A cysteine in an exposed loop, followed by a proline and then a helix bearing hydrophobic side chains, marks this site on a UPF0033 domain-containing protein from Magnetovibrio sp. The binder is a nanobody. All structures and outcomes here are computed from models of the interface, not measured.

Target sequence: MEKRLDLRGLSCPIPVLKANKAIRQMSAGDVLVCEVTDPASPGDFQNFCSSTGHQLISCETHDASWVLIIKLSA

Starting nanobody: EVQLVESGGGLVQPGGSLRLSCAASGRISGINAMGWYRQAPGKGRELVAGINARTGSTGYADSVKGRFTISRDNAKNTLYLQMNSLRPEDTAVYYCAFIDFSRPSGPGGTNEYWGQGTLVTVSS

Co-folded model of the target and the binder:
């Protein structure tokens, strides 16, 4: 399944903490899409994925925001 | 293991201030993030403020921005929440959490450590 989170306007580490909570209700192979505006968030999510083992599929820039696509691993 | 003890809650008038403390003991070297959460009666637990353990960056829920400040004293392993301009809607049990993003063997989990909570009541 795919779940989307609107995390615009939130400063680190709030976006990854909210993503972490959302993941608790998700399964391996599911996709989490996060939209963020804090320029530190892409790096924070890279570290989050590295630590958890989830796959950061893409980081697409849109004007003043980023769309982060994460595939949950087993 | 990490053990957390909150303190500093109490009854305060609207517009007043309180400072919450969260004393941490045990092995905190693997913690990625720390935060304060709150749970009002009949509501779910919500994130109020967080701090990145690696960078020290801080963030806040919109409902508390400009009024609450999260900070830490690494020498004392203590996390703080300074709450100013308190409103009746801030009434809740406040919990601190220390979060390790590293996955143990097995799917989906992070290691989360929680305190017992401290009650904050804002009422005239």
């Amino acid at each position: 399944m795919e779940k989307r989170l609107d995390l615009r306007g939130l400063s680190c580490p709030i976006p990854v903490l909210k993503a972490n909570k959302a993941i608790r209700q998700m399964s391996a192979g599911d996709v989490l899409v996060c939209e963020v505006t804090d320029p530190a968030s892409p790096g924070d999510f890279q570290n989050f994925c590295s630590s958890t083992g989830h796959q950061l599929i893409s980081c697409e820039t849109h004007d003043a925001s980023w769309v982060l696509i994460i595939k949950l691993s087993a | 293991e990490v053990q957390l003890v909150e303190s500093g809650g109490g009854l305060v008038q609207p517009g007043g201030s309180l400072r919450l403390s969260c004393a941490a003991s045990g092995r905190i070297s693997g913690i990625n993030a720390m935060g304060w959460y709150r749970q009002a009666p009949g509501k779910g637990r919500e994130l109020v403020a967080g701090i990145n353990a690696r960078t020290g960056s801080t963030g806040y829920a919109d409902s508390v921005k400009g009024r609450f400040t999260i900070s830490r004293d690494n020498a004392k392993n203590t996390l703080y929440l300074q709450m100013n301009s308190l409103r009746p809607e801030d009434t809740a049990v406040y919990y601190c959490a220390f979060i390790d993003f590293s996955r143990p063997s097995g799917p989906g989990g992070t290691n989360e450590y929680w305190g017992q909570g401290t009650l904050v009541t804002v009422s005239s």

Numbering runs sequentially along each chain, not by an antibody scheme. Substitutions are always in the nanobody, and each round builds on the incumbent, the best design so far.

What do G50D and R54Q do together in CDR2? Gly50 grazes the target's Pro13, Ile14 and Leu17, and Arg54 brushes its Asn47. The variant is a far poorer predicted binder, with no reliable pose. Burying aspartate against hydrophobic residues could be costly, though the two effects cannot be separated.

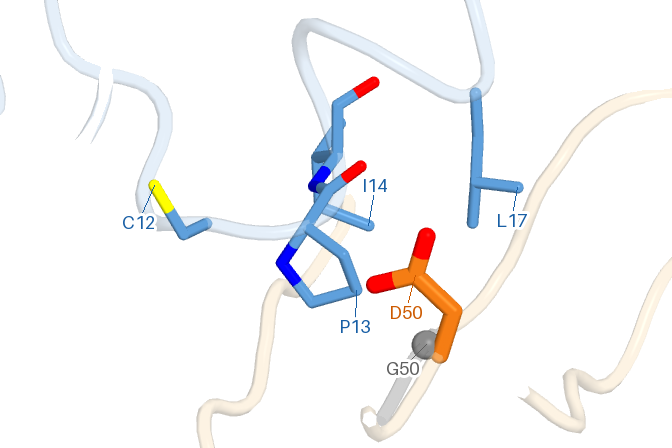
G50D overlaid on the earlier pose near Cys12, Pro13, Ile14 and Leu17, with the old side chain gray, the new one orange and target residues blue. Here and below, any dashes link polar atoms that lie close in one sampled model; the discussion ignores those that don't recur across predictions.

How does S102W fare in CDR3, where Ser102 lightly touches the target's Ser51? It is predicted to impair binding severely, and the model cannot place the nanobody with confidence. The bulky indole may not fit here.

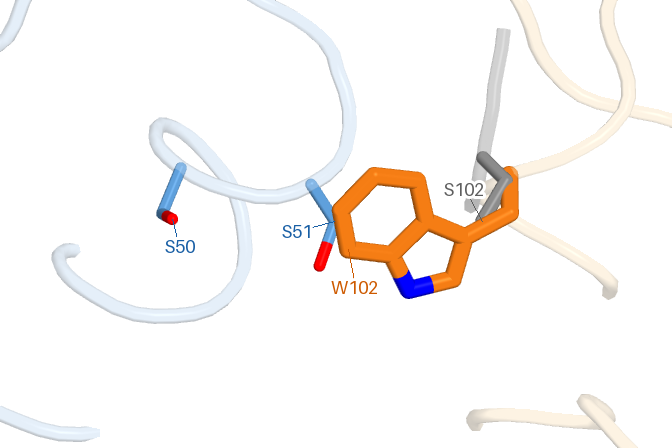
S102W beside the target's Ser50 and Ser51.

What follows from G50L, I99N and R103K? Gly50 lies by the target's Pro13, Ile14 and Leu17, Ile99 skims its Leu17 and Asn20, and Arg103 has no steady partner. The result is a much poorer predicted binder with an uncertain pose. Leucine may crowd the glycine's space, or asparagine may suit the hydrophobic surface badly.

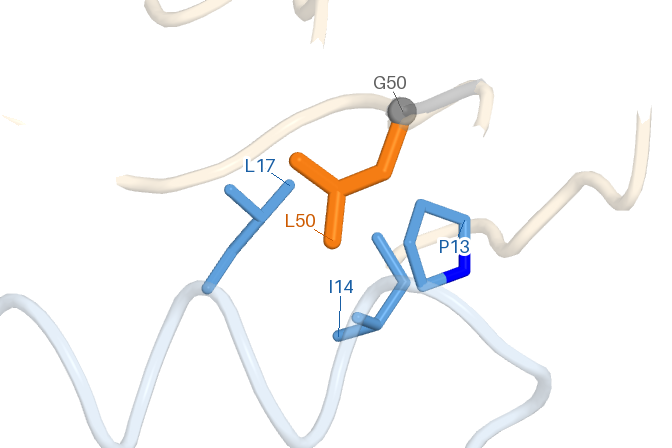
G50L overlaid on the earlier pose near the target's Pro13, Ile14 and Leu17.

What about G59F with S102T? Gly59, in CDR2, forms a backbone-to-backbone hydrogen bond with the target's Cys12, while Ser102 brushes its Ser51. The pair is predicted to impair binding greatly, leaving no dependable pose. A phenyl ring could hold the backbones apart, although threonine may contribute too.

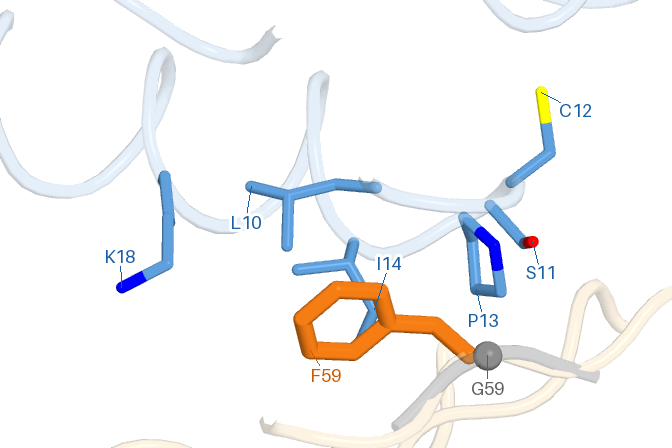
G59F overlaid on the earlier pose near the target's Ser11, Cys12, Pro13 and Ile14.

How does F101L alone compare? Phe101, in CDR3, nestles against the target's Val16, Leu17, Asn20 and Phe48. The leucine variant is a poorer predicted binder, and its placement is unsure. Leucine remains hydrophobic but probably cannot cover this patch as a broad, flat ring does.

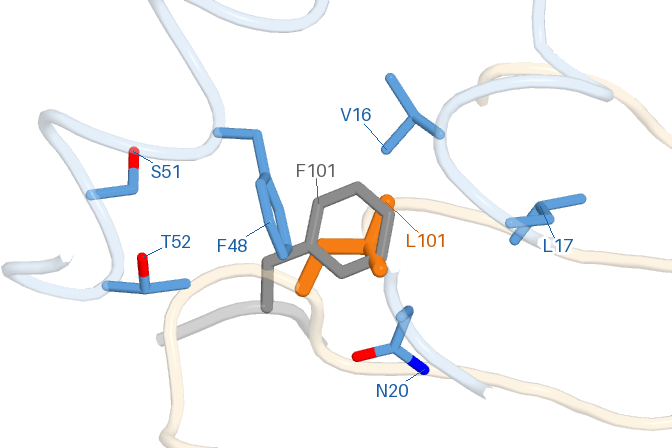
F101L among the target's Val16, Leu17, Asn20 and Phe48.

What happens with R54T and S102L, whose original residues only graze the target's Asn47 and Ser51, respectively? Together they are predicted to impair binding, and no trustworthy pose emerges. Such light contacts do not explain the loss.

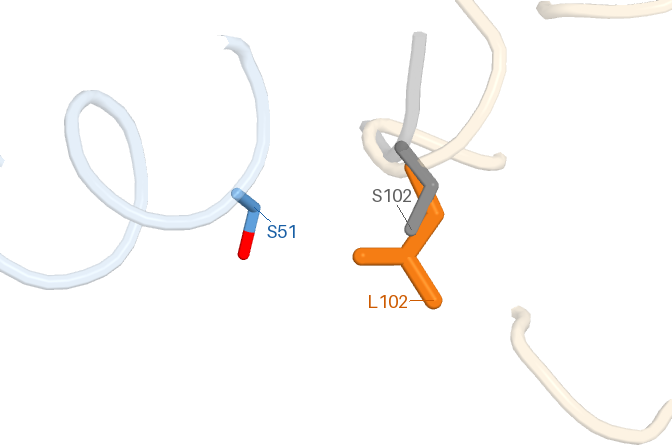
S102L beside the target's Ser51.

Where does combining G50D, R54F and F101L lead? Gly50 borders the target's Pro13, Ile14 and Leu17, Arg54 its Asn47, and Phe101 the patch around its Phe48. This is a far poorer predicted binder, without a settled pose. F101L was unfavorable alone, and the other substitutions presumably add to the damage.

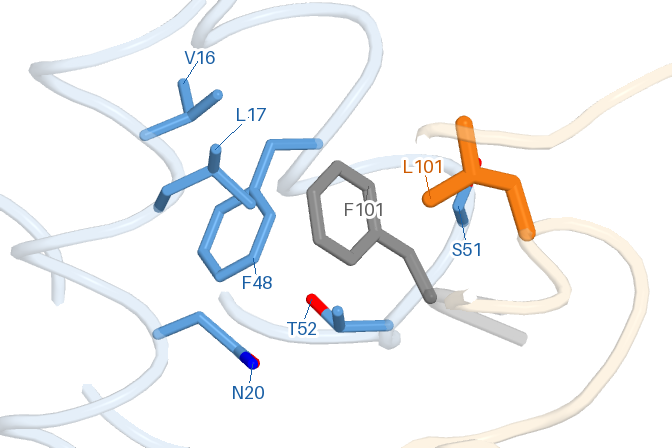
F101L overlaid on the earlier pose near the target's Val16, Leu17, Asn20 and Phe48.

What does G59A do by adding just a methyl group at the backbone bond to the target's Cys12? It is predicted to impair binding sharply, and the pose becomes unreliable. The backbones may approach too closely for any side chain, or the nanobody may need a conformation that favors glycine.

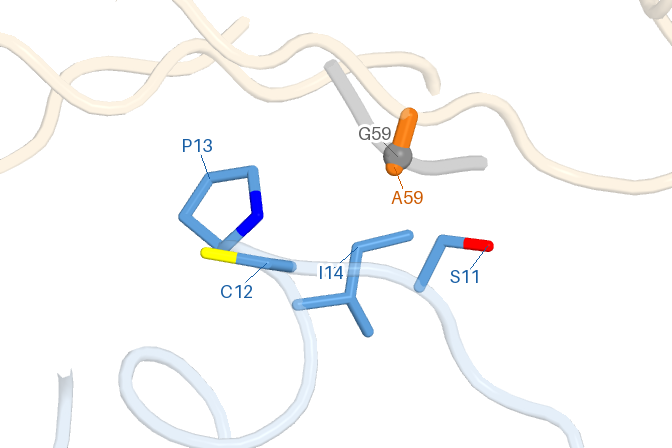
G59A beside the target's Ser11, Cys12, Pro13 and Ile14.

And I99L, where isoleucine just reaches the target's Leu17 and Asn20? Predicted binding is essentially unchanged, so the starting design remains the incumbent. Leu99 rests against Leu17, and the nanobody's Ser105 and Asn111 gain hydrogen bonds to the target's His54 and Asn20, respectively. However, the nanobody's Ala33 loses its packing on Leu17, so gains and losses may cancel.

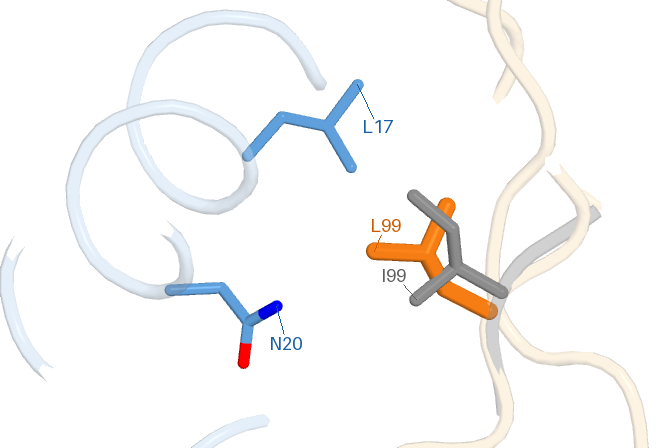
I99L near the target's Leu17 and Asn20.

How does G59Q affect the glycine bonded to the target's Cys12? The variant is a much poorer predicted binder and has no credible pose. A flexible, polar side chain serves no better than alanine, suggesting that the limit is geometry rather than polarity.

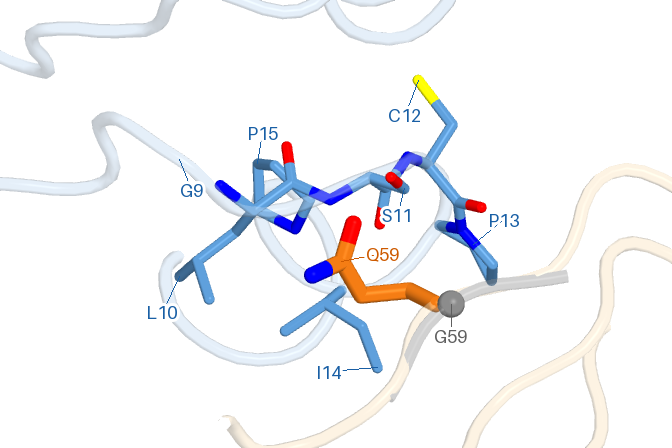
G59Q overlaid on the earlier pose near the target's loop from Gly9 to Pro15.

What comes of G109D, at a CDR3 glycine with no lasting target contact? It is predicted to improve binding and gives the new incumbent. Asp109 only brushes the target's Arg24. Elsewhere, the nanobody's Ile99 now packs against Leu17, its Phe101 against Ser51, and its Asn111 replaces Glu112 in hydrogen bonding to Asn20. Negative charge may suit the nearby arginine, and replacing glycine may steady the loop.

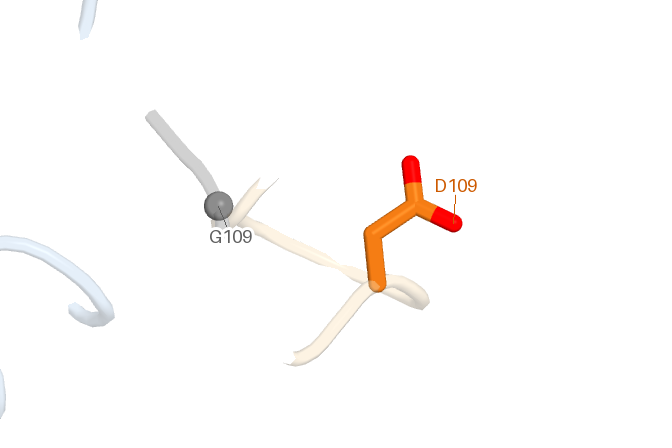
G109D with the old nanobody overlaid on the new pose, and no target residue close enough to be drawn.

What do S102H, G108R and T110P do to this incumbent? Ser102 grazes the target's Ser51, Gly108 has no steady partner, and Thr110 hydrogen bonds to the target's Arg24. The combination is predicted to impair binding. His102 packs against Ser51 while Phe101 loses that contact, and neither Arg108 nor Pro110 engages the target steadily. Proline lacks threonine's hydroxyl and restricts the backbone, so the lost bond is a plausible cause, though not an isolated one.

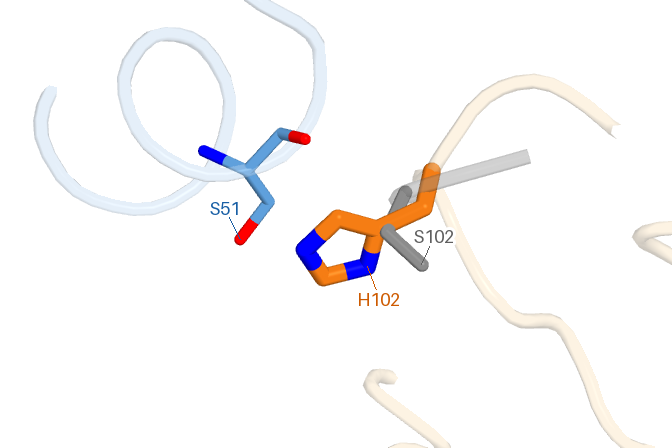
S102H beside the target's Ser51.

How about F101W with S102H and G108R? Phe101 now lies against the target's Val16, Asn20, Phe48, Ser51 and Thr52, with Ser102 near Ser51 and Gly108 free. The variant is a poorer predicted binder. Trp101 reaches Leu17 but gives up Asn20 and Thr52, His102 merely brushes Ser51, and Arg108 finds no partner. The larger ring may fit less well, but histidine, shared with the previous round, could also be responsible.

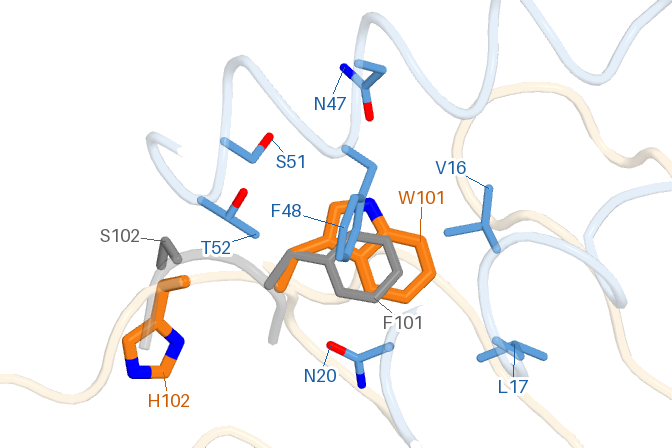
F101W and S102H near the target's Val16, Leu17, Phe48 and Ser51.

What results from pairing A33V with G108R? Ala33, in CDR1, rests on the target's Leu17, while Gly108 makes no steady contact. This is a better predicted binder, and both substitutions carry forward. Val33 keeps Leu17 and adds Pro13, whereas Arg108 still stays clear of the target. Fuller hydrophobic packing is the likelier explanation, though an indirect effect of arginine remains possible.

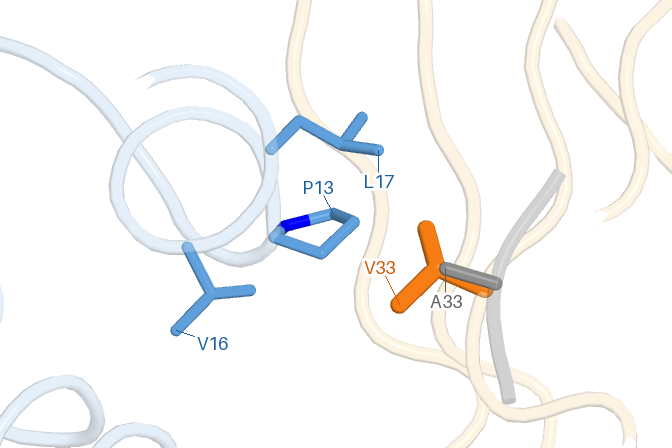
A33V beside the target's Pro13, Val16 and Leu17.

What is the effect of V33L, I51L and S57R? Val33 sits against the target's Pro13 and Leu17, Ile51 skims its Pro13, and Ser57 rests on its Cys12. The set is predicted to improve binding, and all three join the incumbent. Leu33 extends to Val16, Leu51 still only grazes Pro13, and Arg57 lies against Ala40 instead of Cys12. The nanobody's Thr110 gains packing on Arg24. Meanwhile its Asn52 loses a hydrogen bond to Asp44, and Ile99 and Phe101 cease packing on Leu17 and Val16, respectively. Leu33 may be taking over that hydrophobic surface, but no single substitution can be credited.

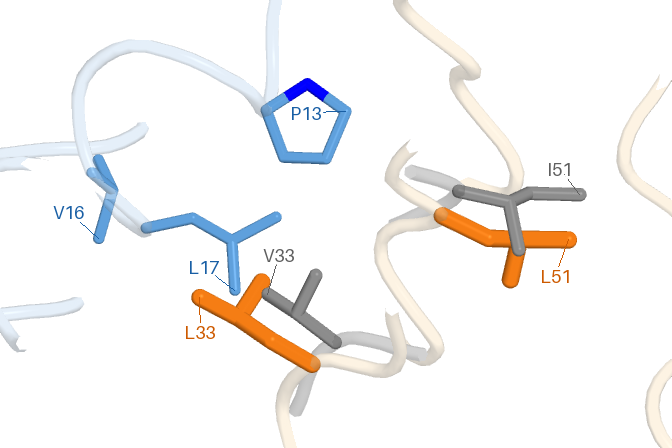
V33L and I51L near the target's Pro13, Val16 and Leu17.

What does G59W do in this setting, where glycine still bonds to the backbone of the target's Cys12? It is predicted to impair binding heavily, and the model finds no secure pose. As with alanine, glutamine and phenylalanine, there appears to be no room for the side chain.

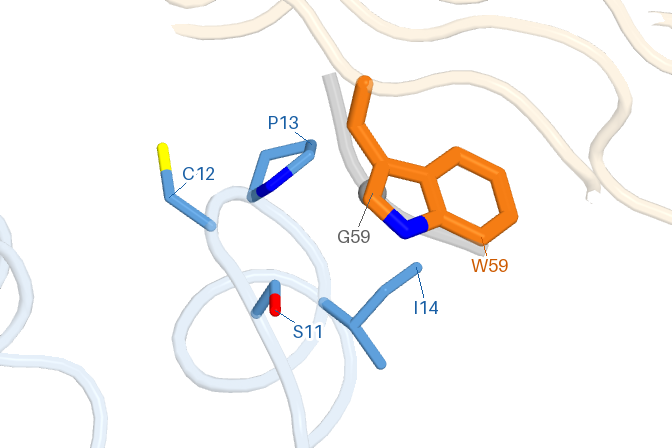
G59W beside the target's Ser11, Cys12, Pro13 and Ile14.

The best design overall carries A33L, I51L, S57R, G108R and G109D. It is a far better predicted binder than the start, with a confidently modelled interface.

Final nanobody: EVQLVESGGGLVQPGGSLRLSCAASGRISGINLMGWYRQAPGKGRELVAGLNARTGRTGYADSVKGRFTISRDNAKNTLYLQMNSLRPEDTAVYYCAFIDFSRPSGPRDTNEYWGQGTLVTVSS

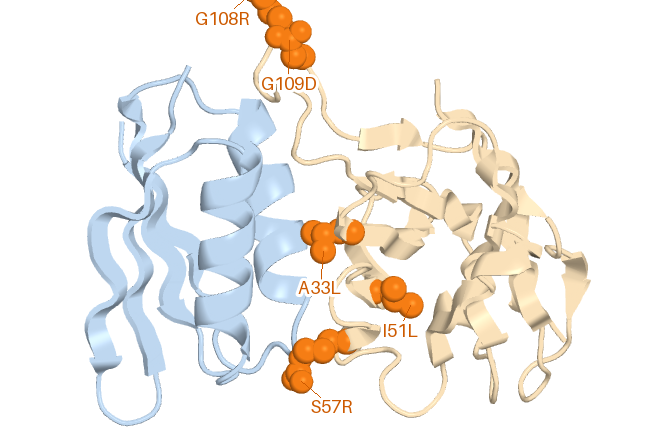
The final complex, with the target pale blue, the nanobody pale orange and side chains that differ from the start as orange spheres.

The predictions favor a binder that meets the backbone of the target's Cys12 with glycine at position 59 and covers the neighboring hydrophobic surface with aliphatic side chains. The nanobody's Leu33 lies on Pro13, Val16 and Leu17, and its framework Leu47 on Ile14 and Leu17. Phenylalanine is favored at 101, against the target's Phe48, Ser51 and Thr52, while the nanobody's Arg54 and Arg57 rest on Asn47 and Ala40.

Around the target's Arg24, the predictions favor polar and acidic residues in CDR3. Glu112 forms a salt bridge with it, and Thr110 and the backbones of Gly106 and Asp109 supply hydrogen bonds. Nearby, the nanobody's Asn111 bonds to Asn20 and its Pro107 rests on Met26.

They disfavor any side chain tried at 59, leucine at 101 and tryptophan at 102. Replacing Gly50, putting tryptophan at 101 or proline at 110, and other changes at 102 also look risky, although these were tried only in combinations.